# A nanobody against the bacterial ribonuclease VapC

This site on VapC mixes greasy helical surfaces with glutamates, arginines and a short loop. The chemical problem is to cover nonpolar side chains without leaving charged or backbone groups buried and unpaired. All structures and binding changes here are computed from modelled interfaces, not measured.

Target sequence: MSRIFWDTNLFIYLIEEYGELSERVVALRRRMLSRNDQLYTSALTLGEVLVKPTELGREALRREYEAAISAGAIVIPFDVDAARIYAGIRRNREIRPPDAIQLACAVRARVDLFITNDDRLSEKTIPGIQFVTSLGKSFL

Starting nanobody: QVQLQESGGGLVQAGGSLRLSCAASGSSSVFPHMTWYRQAPGKQREWVATMALSGTTNYASSVEGRFTLSRDNAKNTVYLQMNSLKPEDTAVYYCNLLTLQGDYWGQGTQVTVSS

A model of the two together, with the target as the first chain:
């Protein structure tokens, strides 16, 4: 039973079909459900997922996206404590601000795994997270 | 508890058409990822088609152009229109709904395509 944080794109692959990437996320979620792993993400992820339906004026779809994420994931706010962690993470300039926000929320929530589709972010060592892994090359 | 019920299977001659239905029932009925799989006797289950929450669809190459997904949100039902059926399409067809809270499967519906 692990505490697993998903980056924004994993939700997008599940919600908006992307072929093989979606199949990988489906397989991942199926394994997490069978292991009773806990799913985490940030409020930034929620905001990023809602951009497209908001731009298209598709209010019913926007509500469906929000409901799906909120019902199945623990959404971590970017609060003052996360902001302090963020400052430490940003000492590495290769970690861009949106990624640092996600990682700070993951550290704040004390997750075991952080999963992303960004190969550059995968395999980096982030204090407070056991592993940062890639959906694309490294796969659970 | 979400339950899925497939229907619409049956026996049809090659070149014919069938429409499968997958109806979801339960207290939570959001469709984040609805997939049809099929399994022929003695073979592994294979992916057929997927409809994501956005409404985007994707199809296996073996069925693309012949099978079409659609949905009726008011009835919480996804449809698989199967045209130009071939004997190779003979299988038990299963619908699957994957949500962030659960992985739900129907019981399957038999499709038999005679030559």
């Amino acid at each position: 039973m692990s505490r697993i944080f998903w980056d924004t794109n994993l939700f997008i692959y599940l919600i908006e079909e992307y072929g093989e990437l979606s199949e990988r996320v489906v397989a991942l979620r199926r394994r997490m459900l069978s292991r009773n792993d806990q799913l985490y993400t940030s409020a930034l992820t929620l905001g990023e997922v809602l951009v497209k339906p908001t731009e298209l004026g598709r209010e019913a779809l926007r509500r469906e996206y929000e409901a799906a994420i909120s019902a199945g994931a623990i959404v971590i706010p970017f609060d003052v404590d996360a902001a302090r962690i963020y400052a430490g993470i940003r000492r590495n300039r290769e970690i861009r601000p949106p990624d640092a926000i996600q990682l700070a929320c993951a550290v704040r929530a004390r997750v075991d795994l952080f999963i992303t589709n960004d190969d550059r972010l995968s395999e980096k060592t982030i204090p407070g997270i056991q592993f940062v892994t890639s959906l694309g090359k490294s796969f659970l | 508890q979400v339950q899925l019920q497939e229907s619409g299977g049956g026996l049809v001659q090659a070149g014919g058409s069938l429409r499968l239905s997958c109806a979801a029932s339960g207290s939570s009925s959001v469709f984040p990822h609805m997939t049809w799989y099929r399994q022929a006797p003695g073979k592994q289950r294979e992916w057929v088609a997927t409809m994501a929450l956005s409404g985007t669809t994707n199809y296996a190459s073996s069925v693309e152009g012949r099978f079409t997904l659609s949905r009726d949100n008011a009835k919480n039902t996804v449809y698989l229109q199967m045209n130009s059926l071939k004997p190779e399409d003979t299988a038990v067809y299963y619908c699957n709904l994957l949500t962030l809270q659960g992985d739900y499967w129907g019981q399957g519906t038999q499709v038999t395509v005679s030559s």

Numbering runs sequentially along each chain, without an antibody scheme. Substitutions are always in the binder, and VapC residues are marked "target". Each candidate is built on and compared with the template, the best design so far.

## CDR2, CDR1 and the target's loop

Candidate 1 carries p.Leu53Tyr/p.Thr56Gly/p.Asn58His. Binder Leu53 lies against target Ile15, Glu64 and Tyr65, while binder Thr56 and Asn58 touch target Glu17. Predicted affinity decreases. The tyrosine hydrogen-bonds to target Glu64 but leaves Ile15, and the other two positions lose contact, so one new bond probably cannot repay the losses.

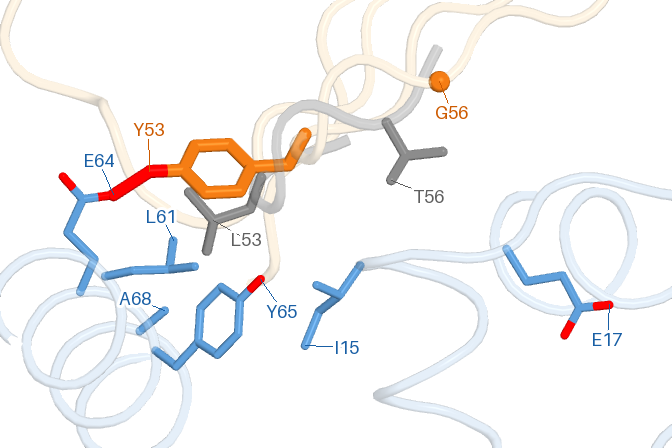
p.Leu53Tyr/p.Thr56Gly near target Ile15, Glu17, Glu64 and Tyr65, with old side chains gray, new ones orange and target residues blue. These views use one predicted model apiece and draw its polar contacts as dashes; the description keeps to bonds found in a majority of the models.

Candidate 2 is p.Ser54Leu/p.Thr56Phe. Binder Ser54 makes a backbone hydrogen bond with target Ile15 and touches target Glu16; binder Thr56 meets target Glu17. The pair is predicted to be harmful. The leucine reaches target Leu61 but forfeits the backbone bond, and the phenylalanine only grazes target Glu17. Greasy bulk may suit this acidic stretch poorly.

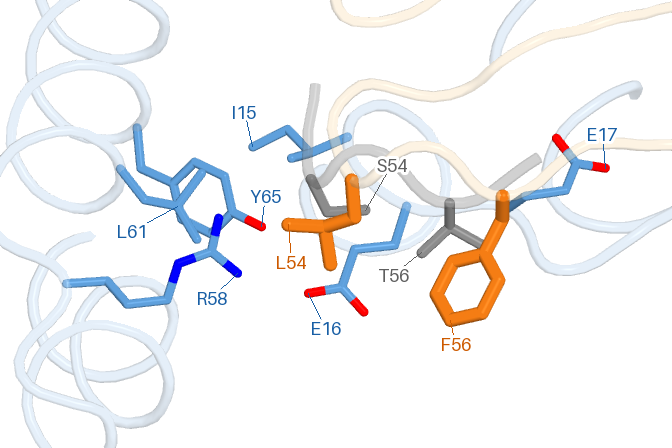
p.Ser54Leu/p.Thr56Phe beside target Ile15, Glu16, Glu17 and Leu61.

Candidate 3 brings p.Val30Ile/p.His33Leu/p.Ala52Val. Binder Val30 has no stable partner, His33 touches target Leu14 and Val26 and bonds to the former's backbone, and binder Ala52 meets target Glu16 and Glu17. The set is expected to enhance affinity and becomes the template. Binder Val52 now spans target Leu14 through Tyr18, and binder Leu33, Trp47 and Thr50 gather around that tyrosine. Closer nonpolar packing plausibly outweighs the hydrogen bonds given up, though no single substitution can be credited.

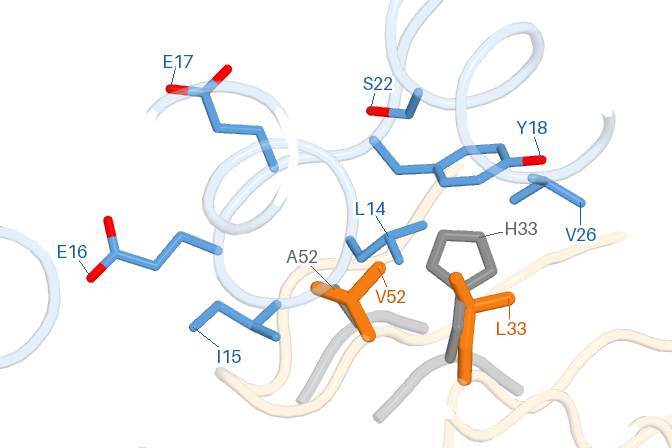
p.Ala52Val/p.His33Leu along target Leu14 through Tyr18, with Val26.

## Target Tyr18 and the helical face under CDR3

In candidate 4, p.Ile30Asn/p.Thr50Phe/p.Leu100Met, binder Ile30 starts without a steady contact and Thr50 rests on target Tyr18. Binder Leu100 sits among target Trp6, Phe11, Leu39 and Gly72. The combination is predicted to diminish binding. Methionine gains target Leu14 but misses Trp6 and Leu39, suggesting a poorer fit to this pocket, and the phenylalanine finds no new partner.

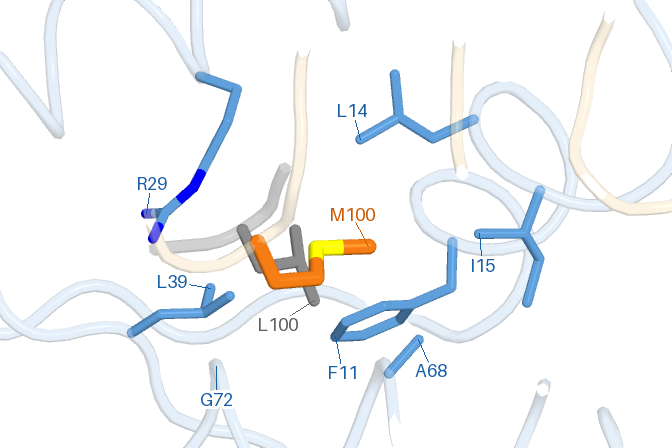
p.Leu100Met among target Phe11, Leu14, Leu39 and Gly72.

Candidate 5 combines p.Ser54Tyr/p.Thr99Ile/p.Gly102Pro. Binder Ser54 bonds to the backbone of target Ile15 and Glu16, while binder Thr99 and Gly102 only brush target Leu33. Predicted affinity decreases sharply. No reliable complex emerges, so contacts cannot explain the result; crowding by tyrosine or distortion of CDR3 by proline are possibilities.

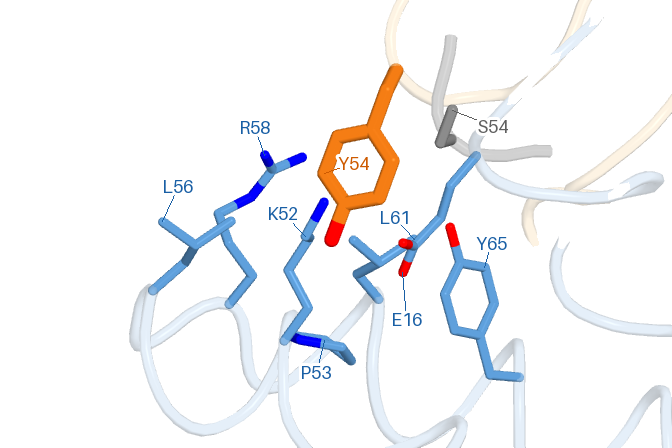
p.Ser54Tyr near target Glu16, Arg58, Leu61 and Tyr65.

Candidate 6 introduces p.Thr50Tyr/p.Asn58Phe. Both old residues touch target Tyr18, the asparagine also bonding to its backbone. This is predicted to be very harmful. Both rings contact that tyrosine, but the bond disappears and binder Leu33 and Val52 leave target Leu14. The added bulk may prop the surfaces apart.

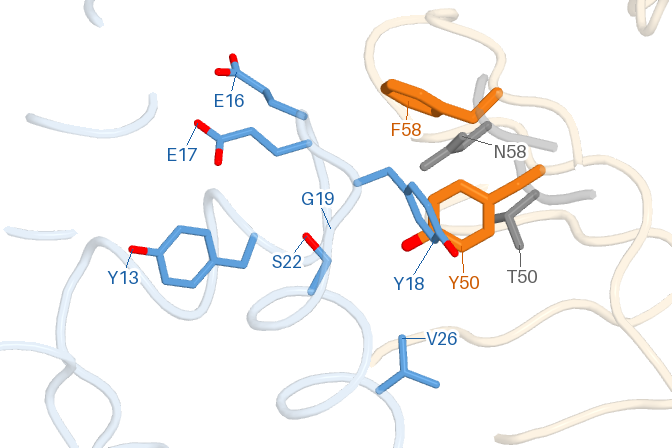
p.Asn58Phe/p.Thr50Tyr around target Glu17 and Tyr18.

Candidate 7, p.Leu53Ser/p.Ser54Asn/p.Leu100Gly, replaces the leucine on target Ile15 and Tyr65, the backbone-bonding serine and the pocket leucine. It is expected to reduce affinity greatly. The model finds no trustworthy placement, plausibly because two hydrophobic anchors vanish together.

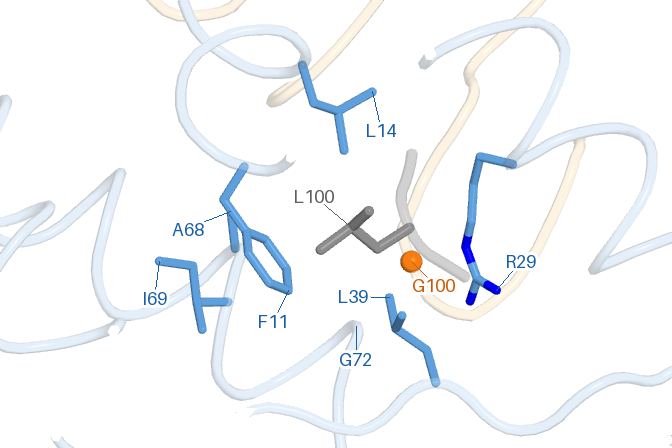
p.Leu100Gly facing target Phe11, Leu14, Leu39 and Gly72.

Candidate 8 has p.Asn58Lys/p.Leu98Phe. Binder Asn58 touches and bonds to target Tyr18, and binder Leu98 contacts target Val26. The pair is predicted to boost binding and is carried forward as the template. The lysine stays against target Tyr18, while the phenylalanine covers target Leu14, Val26 and Arg29. A broad ring probably suits these aliphatic side chains and the arginine's stem, although its effect is not isolated.

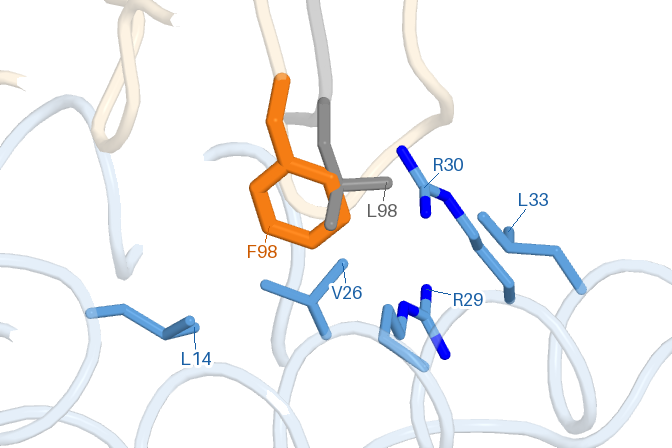
p.Leu98Phe against target Leu14, Val26 and Arg29.

## The CDR2 tip and its neighbouring contacts

Candidate 9 makes p.Leu53Phe/p.Ser54His/p.Gly102Met. Binder Leu53 contacts target Ile15, Glu64 and Tyr65, binder Ser54 bonds to the adjoining target backbone, and binder Gly102 skims target Leu33. A large decrease in affinity is predicted. Phenylalanine adds target Ala68 and methionine gains nothing, but both positions 53 and 54 lose their backbone bonds. Larger side chains may lift the tip away.

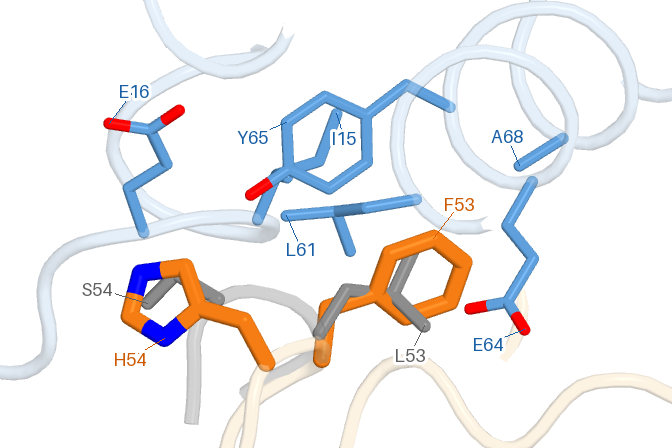
p.Leu53Phe/p.Ser54His near target Ile15, Glu16, Tyr65 and Ala68.

With candidate 10 come p.Val52Pro/p.Phe98Glu, replacing the valine along target Leu14 through Tyr18 and the ring over target Leu14, Val26 and Arg29. They are predicted to diminish binding severely. Proline keeps only target Glu16; glutamate keeps target Val26 and forms a salt bridge with Arg30. That charge pair apparently cannot replace so much packing.

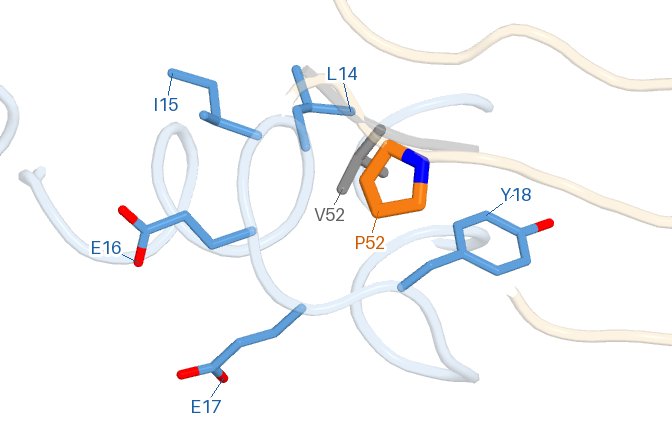
p.Val52Pro beside target Leu14 through Tyr18.

Candidate 11 is p.Val52Leu/p.Leu53Met/p.Gly102Phe. The old valine and leucine share target Ile15, and the glycine lies near target Leu33. The set is predicted to be harmless, with no clear gain, so the template stays. Both new aliphatic residues leave target Ile15, though methionine retains target Glu64 and Tyr65, and the phenylalanine hardly engages. New contacts from binder Tyr37 and Trp47 to target Glu23 may compensate.

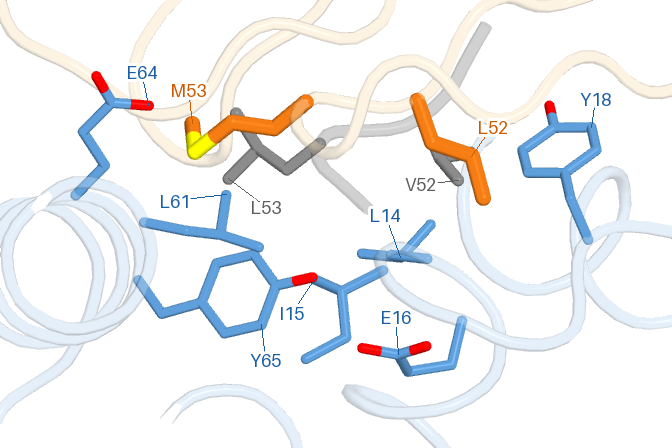
p.Val52Leu/p.Leu53Met near target Ile15, Glu16, Tyr18 and Tyr65.

Candidate 12, p.Leu53Lys/p.Leu100Ile, changes the leucines on target Ile15 and Tyr65 and in the target Trp6 pocket. Predicted affinity decreases steeply. Lysine trades its packing for a salt bridge with target Glu64, and isoleucine misses target Trp6 and Leu39. Charge seems a poor replacement at the first site, and branching nearer the backbone may limit reach at the second.

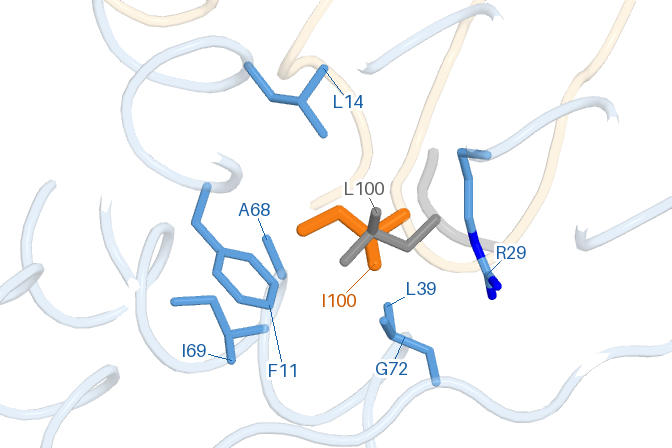
p.Leu100Ile among target Phe11, Leu14, Leu39 and Gly72.

Candidate 13 pairs p.Leu53Ser/p.Phe98Pro, removing side chains that cover target Ile15 and Tyr65, and target Leu14, Val26 and Arg29. The result is expected to reduce affinity substantially. Serine offers just a hydrogen bond to the target Ile15 backbone, and proline touches only target Val26. Both are probably too small for these patches.

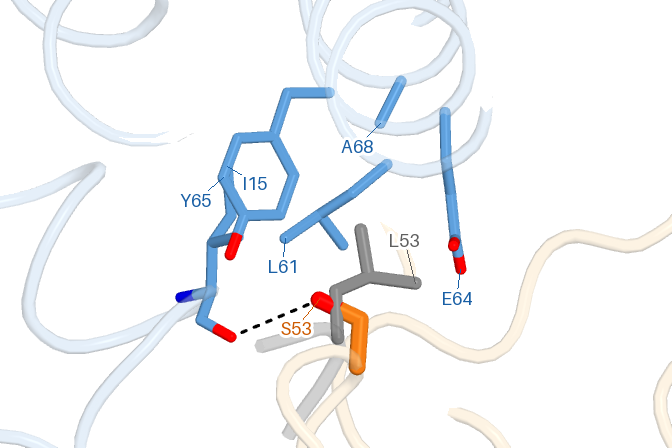
p.Leu53Ser facing target Ile15, Glu64 and Tyr65.

## The three loops around target Leu14 and Ile15

Candidate 14 contains p.Pro32Val/p.Thr56Ser/p.Thr99Ser. Binder Pro32 touches target Leu14, binder Thr56 bonds to the target Glu16 backbone, and binder Thr99 has no regular partner. The set is predicted to be helpful and becomes the template. Valine contacts both target Leu14 and Ile15, while the new serines contribute little directly. Wider coverage of that hydrophobic pair is a plausible reason, though other contacts also shift.

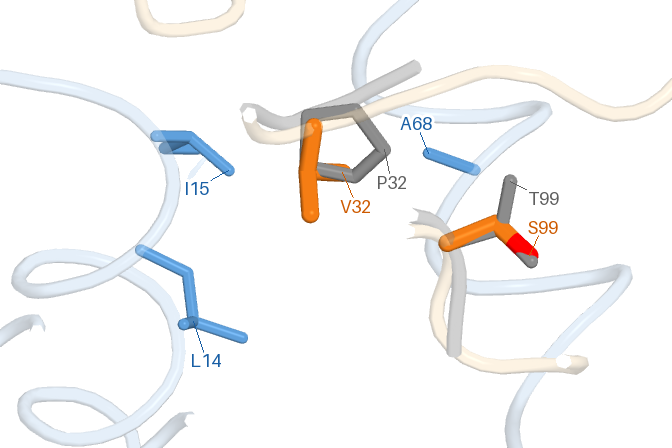
p.Pro32Val/p.Thr99Ser with target Leu14, Ile15 and Ala68.

Candidate 15 applies p.Thr50Asn/p.Ser54Leu/p.Leu100Ile to residues touching target Tyr18, the target Ile15–Glu16 backbone and the pocket, respectively. Predicted affinity decreases. Asparagine keeps its contact, but leucine retains only the backbone-to-backbone bond among the serine's hydrogen bonds, and isoleucine again misses target Trp6 and Leu39. Either loss could matter, as could CDR1 slipping off target Leu14.

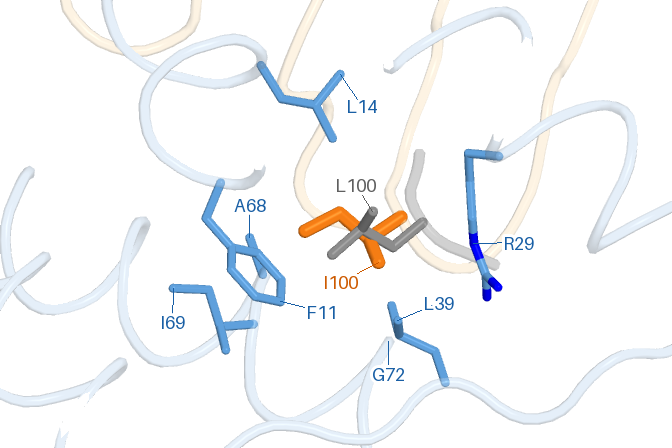
p.Leu100Ile near target Phe11, Leu39, Ile69 and Gly72.

Candidate 16, p.Val52Ala/p.Leu53Gly/p.Ser54Arg, rewrites the tip that grips target Ile15 through Tyr18, Glu64 and Tyr65. It is predicted to be highly harmful. The binder shifts position: alanine touches only target Tyr18, glycine loses contact, and arginine lies on target Ile15 and Glu16 without the serine's bonds. The tip has probably lost what seats it.

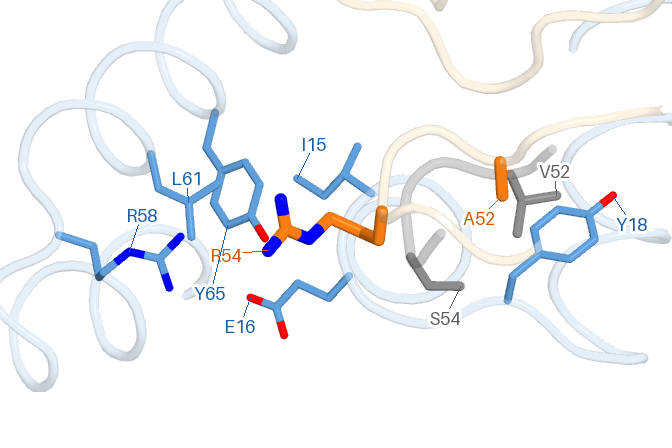
p.Ser54Arg/p.Val52Ala near target Ile15, Glu16 and Tyr18, with the old binder laid onto the new pose.

Candidate 17 carries p.Leu33Arg/p.Val52Ala/p.Gln101Lys. Binder Leu33 touches target Leu14, Tyr18 and Val26, binder Val52 lines the target loop, and binder Gln101 meets target Ala71 and Gly72. Predicted affinity is essentially unchanged, and the template stands. Arginine bonds to the backbone of target Tyr13, Leu14 and Glu16 and forms a salt bridge with Glu17. This network may offset the reduced packing by alanine and lysine.

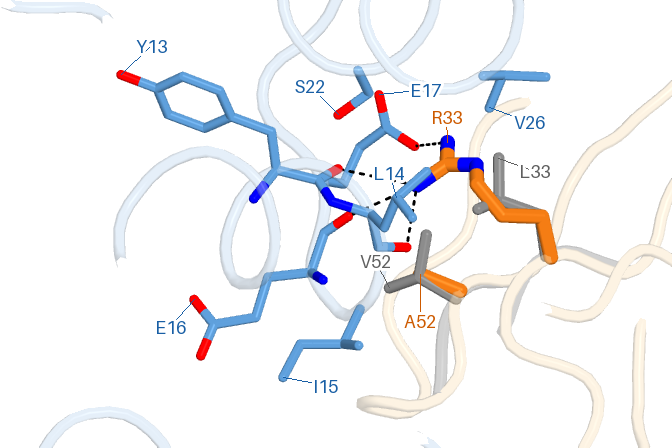
p.Leu33Arg/p.Val52Ala beside target Tyr13, Leu14, Glu16 and Glu17.

Candidate 18 is p.Leu33Lys/p.Leu53Phe/p.Asn96His. The leucines cover target Leu14, Tyr18 and Val26, and target Ile15, Glu64 and Tyr65; the asparagine bonds to target Arg30. The set is predicted to diminish binding greatly. Lysine makes only glancing contacts, histidine drops the bond, and phenylalanine's extra reach to target Ala68 evidently cannot compensate. Lysine lacks arginine's broad array of hydrogen-bond donors, which may explain their different contacts.

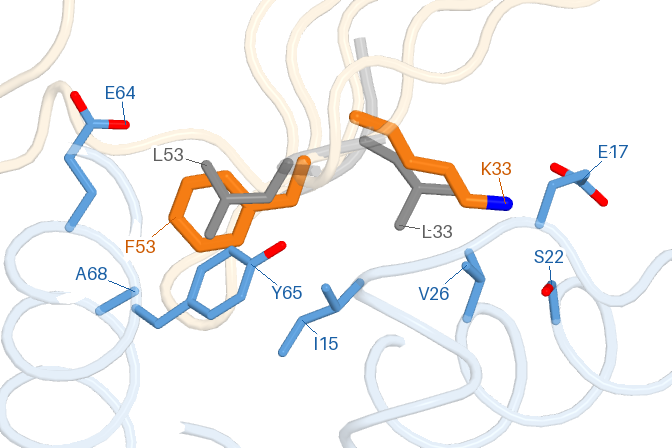
p.Leu53Phe/p.Leu33Lys near target Ile15, Glu17, Val26 and Ala68.

## The whole interface

The best design is candidate 14, which also inherits the substitutions of candidates 3 and 8. Its interface is modelled with confidence, and its predicted affinity is far above that of the start.

Final sequence: QVQLQESGGGLVQAGGSLRLSCAASGSSSIFVLMTWYRQAPGKQREWVATMVLSGSTKYASSVEGRFTLSRDNAKNTVYLQMNSLKPEDTAVYYCNLFSLQGDYWGQGTQVTVSS

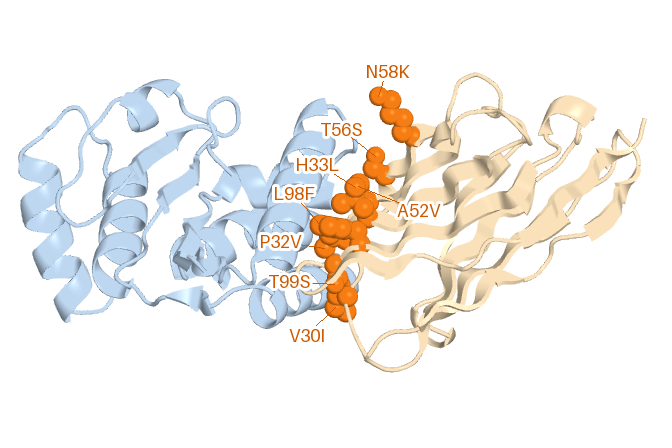
The final complex, with the target pale blue, the binder pale orange and side chains that differ from the start as orange spheres.

The predictions favor closely fitted hydrophobic side chains, with the caveat that every substitution was assessed alongside others. They favor binder Leu100 in the pocket of target Trp6, Phe11 and Leu39, and binder Phe98 across target Leu14, Val26 and Arg29. Binder Val32, Leu33, Val52 and Leu53 provide medium-sized aliphatic cover from target Leu14 to Tyr18 and onto Tyr65. Methionine at 53 and arginine at 33 appear tolerable in the combinations tried.

The favored polar contacts are a small binder Ser54 against the target Ile15–Glu16 backbone, binder Asn96 and Asp103 with target Arg30, and framework Arg71 and Asn73 with target Glu64.

The predictions argue against enlarging binder position 54, placing rings at 50 or 53, replacing Leu100, shrinking 53 or 98, and trading their packing for a lone salt bridge.